# Designing a minibinder against KTx type I

A tyrosine projects from one helix of KTx type I, a toxin from the sea anemone Calliactis polypus and the target here. Its ring offers a flat surface for nonpolar side chains, while its hydroxyl can give or accept a hydrogen bond.

Target sequence: LEADLLSHESCRYISSNRYCGHDYMDKLCNTTCNCKDVLSEFSCGVLKKDGQCNKADIQAKCKLTCDKC

The binder is a helical miniprotein of 79 residues, with this starting sequence: SELEKIAEKVRKILSKEEISIDEVMEVIKEAEKYASDFIRKALKMLYNMAENYRKKGASQSSIRQAATILLEMVEIQLN

Modelled complex:
């Protein structure tokens, strides 16, 4: 997967305004637009609170929650 | 190049204490004229974002963010 071509702030702004989902925006902000938790928001939240975001398998499954985008 | 001149114009806009959303939107349209197909599609989306923010009474921080995105898109094509 390609990294974001725009700055992190710019890609977060684009994502928060729901402009992800277009192939040109996904290319400009690929990491940000494709950054999702695999597990549910509840599960990732519990794992983060439990201090497990330093584990690689948790980071892979909860990328958004663990700030590993 | 025309895009280099546009990038300089955007940098001057960003140096101001107060930025006009209309000025930013004019420069987006100007950049569309010289952009590749890929960047032009992104610029059209940025224009739509700015237009929506103008309707809602755009804050200075939102206007600055739109101008920053504009500069970054132009610089991608230049570099």
């Amino acid at each position: 997967l390609e990294a974001d071509l725009l700055s992190h702030e710019s890609c977060r702004y684009i994502s928060s305004n729901r402009y992800c989902g277009h192939d040109y925006m996904d290319k400009l902000c690929n990491t940000t637009c494709n950054c999702k938790d695999v597990l549910s928001e509840f599960s990732c939240g519990v794992l983060k609170k439990d201090g497990q975001c330093n584990k690689a398998d948790i980071q892979a499954k909860c990328k958004l929650t663990c700030d590993k985008c | 190049s025309e895009l280099e001149k546009i990038a300089e114009k955007v940098r001057k806009i960003l140096s101001k204490e107060e930025i006009s959303i209309d000025e930013v939107m004019e420069v987006i349209k100007e950049a569309e004229k010289y952009a590749s197909d890929f960047i032009r599609k992104a610029l059209k989306m940025l224009y739509n974002m700015a237009e929506n923010y103008r309707k809602k009474g755009a804050s200075q921080s939102s206007i600055r963010q739109a101008a920053t995105i504009l500069l970054e898109m132009v610089e991608i094509q230049l570099n």

The tyrosine is target Y13. Every structure and binding outcome below is a prediction from modeled complexes, not a measurement. Each variant is built on the best design so far, called the template, and compared with it. The first template is the starting design, which cannot be placed on the target with confidence.

## 1. S62V/I76W

The S62V/I76W variant of the binder is predicted to lose affinity. Both mutations lie in helix 4, where a small polar serine becomes valine and an isoleucine becomes a bulky tryptophan. Neither template nor variant docks convincingly, so contacts cannot explain the loss. The starting design remains the template.

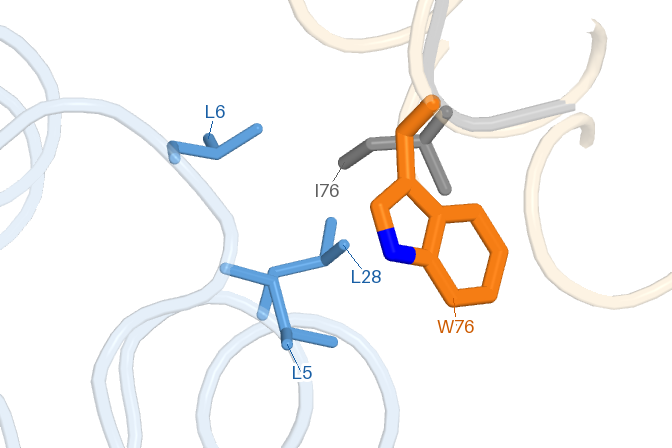
Binder mutation I76W with target L5, L6 and L28, showing the old side chain in gray, the new one in orange and target residues in blue. These views use one predicted model apiece and draw its polar contacts as dashes; the text follows the consensus of the predictions, so the two can differ.

## 2. M49Y/I69Y

M49Y/I69Y is expected to leave the binder neither tighter nor looser than the template. Tyrosines replace a methionine in helix 3 and an isoleucine in helix 4. The added rings do not settle where the binder sits, leaving no dependable contacts to compare. Neither mutation is kept.

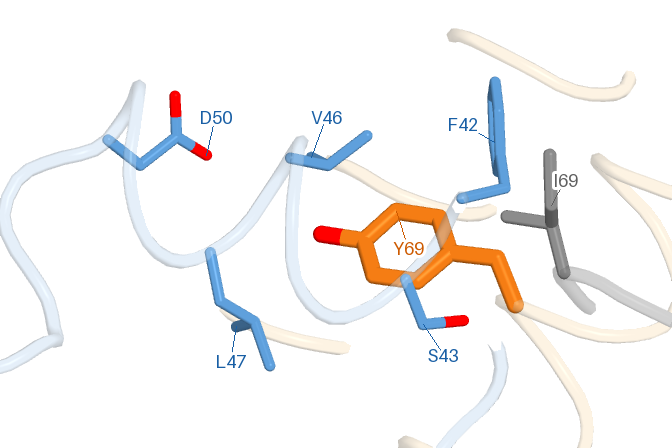
I69Y, with the old binder laid onto the new pose and target F42, S43, V46, L47 and D50 drawn.

## 3. F38L/M45F

Introduced into this binder, F38L/M45F is a predicted improvement for binding. A credible binding mode now emerges, with both helix 3 positions in the interface. Binder L38 lies against target Y24 and K27, and binder F45 nestles among target Y19, H22, Y24 and M25.

Phenylalanine plausibly suits this cluster of rings and methionine, while leucine can cover a tyrosine face and the carbon chain of a lysine. The mutations arrive together, so neither can take the credit alone. Both enter the template.

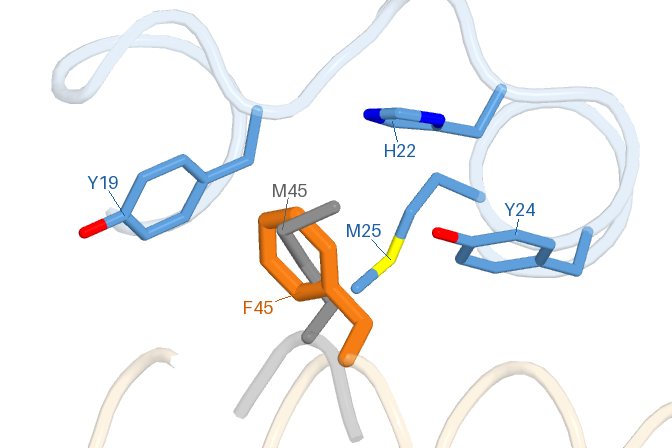
M45F with target Y19, H22, Y24 and M25.

## 4. Q65I/A66L

Incorporating Q65I/A66L does not appreciably alter the computed affinity. In helix 4, I65 rests on target Y13 as the glutamine did, and position 66 makes no lasting contact with either side chain. Elsewhere, binder Y53 gains packing against Y13 while binder M49 loses it, and binder I76 parts from target L6. These shifts may offset one another. The template is unchanged.

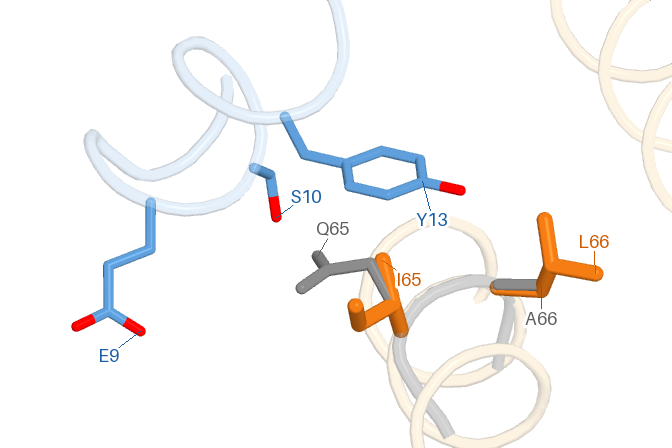
Q65I/A66L with target E9, S10 and Y13.

## 5. F45G/Q65Y

The F45G/Q65Y variant keeps its predicted affinity. Glycine gives up the ring's contacts with target Y19, H22 and Y24, and only grazes D23 and M25. Binder Y65 retains the contact with target Y13 and also lies against target E9, forming a hydrogen bond to it.

The wider interface shifts too. Binder L38 and I39 reach target L28, and binder A42 meets target M25, while binder I69, E72 and I76 lose their packing against target Y13, S7 and L6, respectively. The new contacts may compensate for the missing ring, so F45 is not indispensable in every setting. Neither mutation is carried forward.

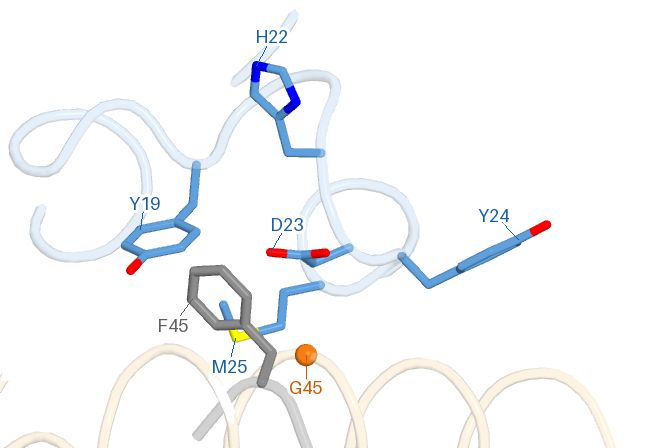
F45G with target Y19, H22, D23, Y24 and M25.

## 6. Q65I/T68R

Q65I/T68R is predicted to make the binder slightly tighter than the template. Position 65 sits against target Y13 before and after, and position 68, a turn further along helix 4, only brushes target S10 as either threonine or arginine. The contacts offer no clear reason for the small gain, and neither mutation is isolated. This variant becomes the template.

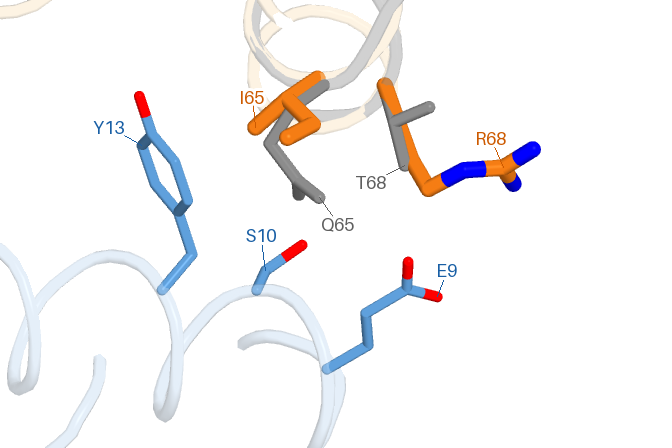
Q65I/T68R with target E9, S10 and Y13.

## 7. I65R

In the modeled complex, I65R is a neutral change for binding. Arginine keeps the contact that isoleucine has with target Y13 and extends to target E9, adding packing and a salt bridge. An exposed ion pair often gains little, because both charges must shed water and a flexible chain must be held still, and that may apply here. The template retains I65.

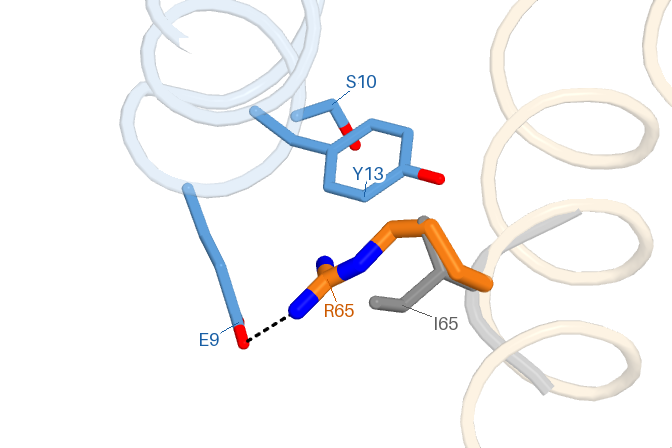
I65R with target E9, S10 and Y13.

## 8. A42F

Incorporating A42F is expected to reduce affinity. In the template, this helix 3 alanine makes only glancing contact with target Y24 and L28. With phenylalanine, the binder no longer has a reliable placement. A reasonable inference is that the gap is too narrow for a ring. A42 stays.

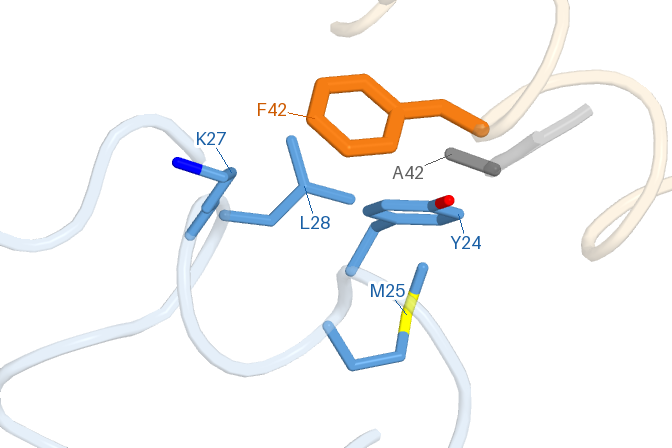
A42F with target Y24, M25, K27 and L28.

## 9. I65L

The I65L variant loses predicted affinity. Binder I65 leans on target Y13, but with leucine the whole binding mode becomes uncertain. The two side chains are isomers that differ in where they branch. Branching is no general explanation, however, since glutamine, tyrosine and arginine all reach Y13 from here without isoleucine's shape. The contacts leave this loss unexplained, and the mutation is dropped.

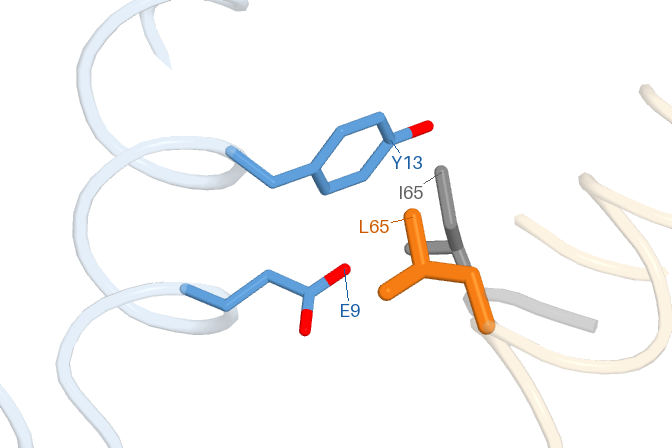
I65L with target E9 and Y13.

## 10. K5R/A66L

K5R/A66L leaves the modeled binding neither tighter nor looser. Position 5 in helix 1 and position 66 in helix 4 have no persistent contact with the target, before or after. Binder M49 again loses its contact with target Y13, as in the earlier variant containing A66L, at no evident cost. The template stands.

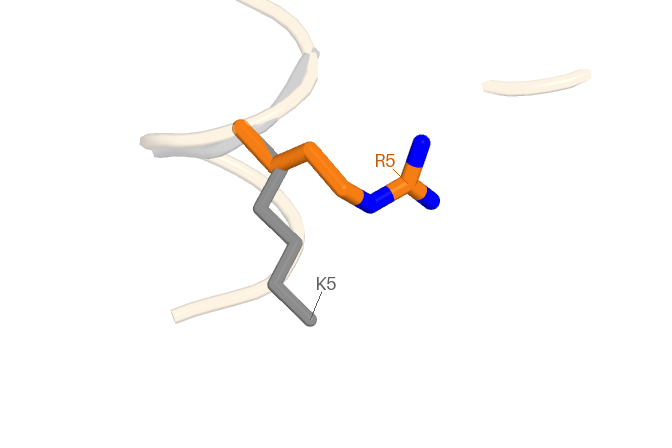
K5R, with no target residue near enough to be drawn.

## 11. Y53L

Introduced into helix 3, Y53L is predicted to be neutral for binding. Binder Y53 forms a hydrogen bond to target Y13, whereas leucine makes no consistent target contact. Binder I76 also slips away from target L6. The hydrogen bond appears to contribute little overall, perhaps because water can replace it. The template keeps Y53.

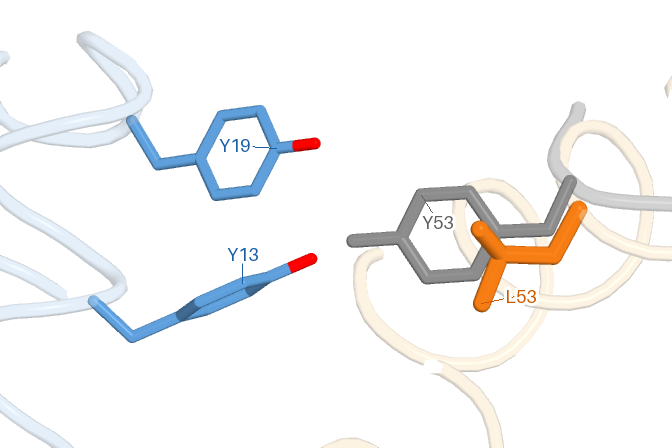
Y53L with target Y13 and Y19.

## 12. Y53A

Incorporating Y53A leaves the computed affinity about the same. The hydrogen bond to target Y13 disappears again and alanine supplies nothing in its place, although binder I69 now meets target S10. Together with Y53L, this suggests that neither the hydroxyl nor the bulk of Y53 is essential. The mutation is not adopted.

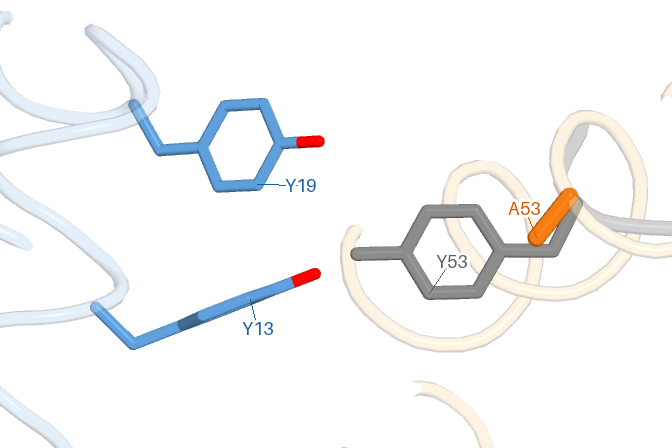
Y53A with target Y13 and Y19.

## 13. A42V/Y53I

The A42V/Y53I variant is predicted to lose a little affinity. Binder V42 presses against target Y24 and L28, which alanine only skims, while I53 trades the hydrogen bond to target Y13 for a faint contact. In helix 4, I65 gains packing and R68 a salt bridge with target E9, and I69 reaches target S10. In exchange, binder L38, F45 and I76 lose contact with target K27, Y24 and L5, respectively.

Other replacements at 53 are neutral and A42F is unfavorable, so crowding at 42 is the likelier cause, though the pair does not prove it. The template is retained.

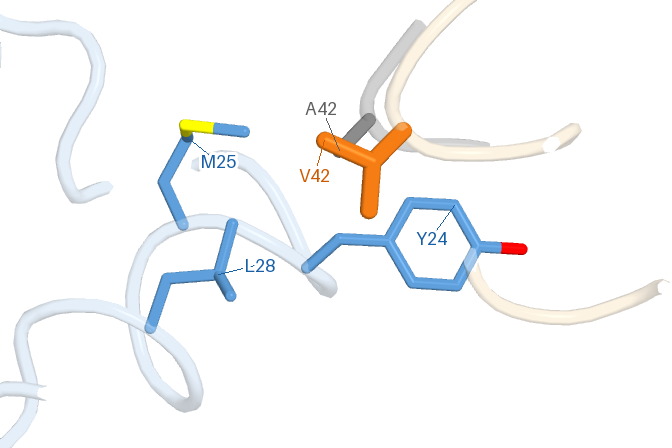
A42V with target Y24, M25 and L28.

## 14. M49I

M49I is expected to make the binder tighter than the template. Methionine at this helix 3 position spans target Y13 and Y19. Isoleucine keeps only Y19, and binder I69 gains contact with target S10.

Because this is a single mutation, the gain belongs to it. The shorter, stiffer side chain may fit Y19 at a lower cost in flexibility and leave room for helix 4 to settle. I49 joins the template.

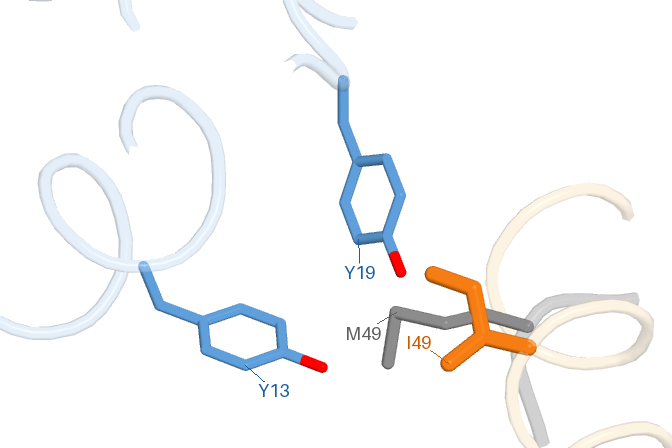
M49I with target Y13 and Y19.

## 15. E8Q/A66L

Introduced into this template, E8Q/A66L is a slight improvement for predicted binding. Position 8 in helix 1 has no sustained target contact as either residue. Binder L66, unlike the alanine it replaces, rests against target Y13.

L66 makes no such contact in the earlier variants, which carry M49, so M49I may have opened space beside Y13. That makes A66L the more plausible contributor, although an effect of E8Q cannot be excluded. Both mutations are carried forward.

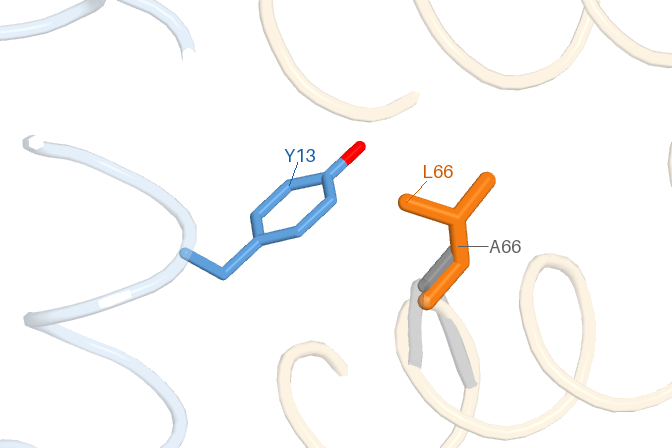
A66L with target Y13.

## 16. V10A

Incorporating V10A is not expected to alter affinity. Neither valine nor alanine at this helix 1 position engages the target in a lasting way, which fits the neutral result. The template keeps V10.

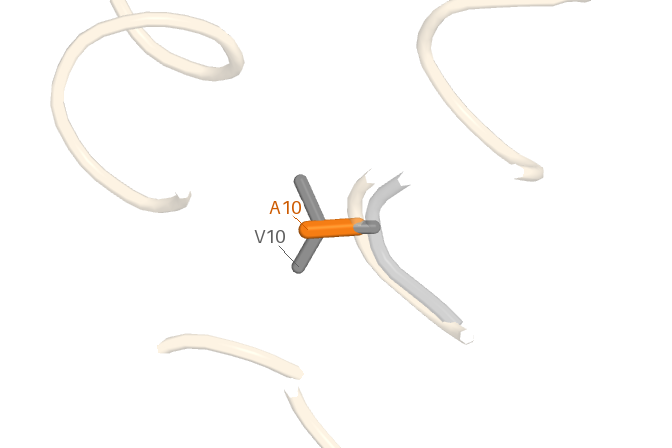
V10A, with no target residue close enough to be shown.

## The final design

The best design is variant 15, which differs from the start by E8Q/F38L/M45F/M49I/Q65I/A66L/T68R. It is predicted to bind far better than the starting design, with moderate confidence in the modeled interface.

Final sequence: SELEKIAQKVRKILSKEEISIDEVMEVIKEAEKYASDLIRKALKFLYNIAENYRKKGASQSSIRILARILLEMVEIQLN

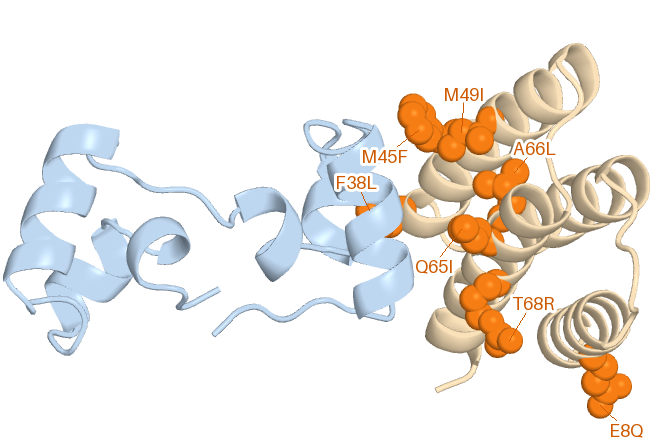
The whole final complex, with the target pale blue, the binder pale orange and side chains that differ from the start as orange spheres.

## What this target wants from a binder

The predictions favor two helices that cover the target's tyrosines with mostly nonpolar side chains. On binder helix 3, L38 covers target Y24 and K27, K41 also lies against Y24, and aromatic F45 fills the cluster of target Y19, H22, Y24 and M25. Losing that ring is tolerated in one variant that gains contacts elsewhere. At binder position 49, compact isoleucine against target Y19 is preferred to methionine.

On helix 4, the favored arrangement surrounds target Y13 with aliphatic I65, L66 and I69, with L66 making contact only in the presence of I49. Binder E72 provides polar recognition through hydrogen bonds to target S7, including its backbone, and S10. Binder I76 covers target L5.

The hydrogen bond from binder Y53 appears optional, and a salt bridge from position 65 to target E9 brings no predicted gain. The models argue against leucine at 65 and against the S62V/I76W pair in the starting design. They also favor keeping binder position 42 as small as alanine where it faces target Y24 and L28.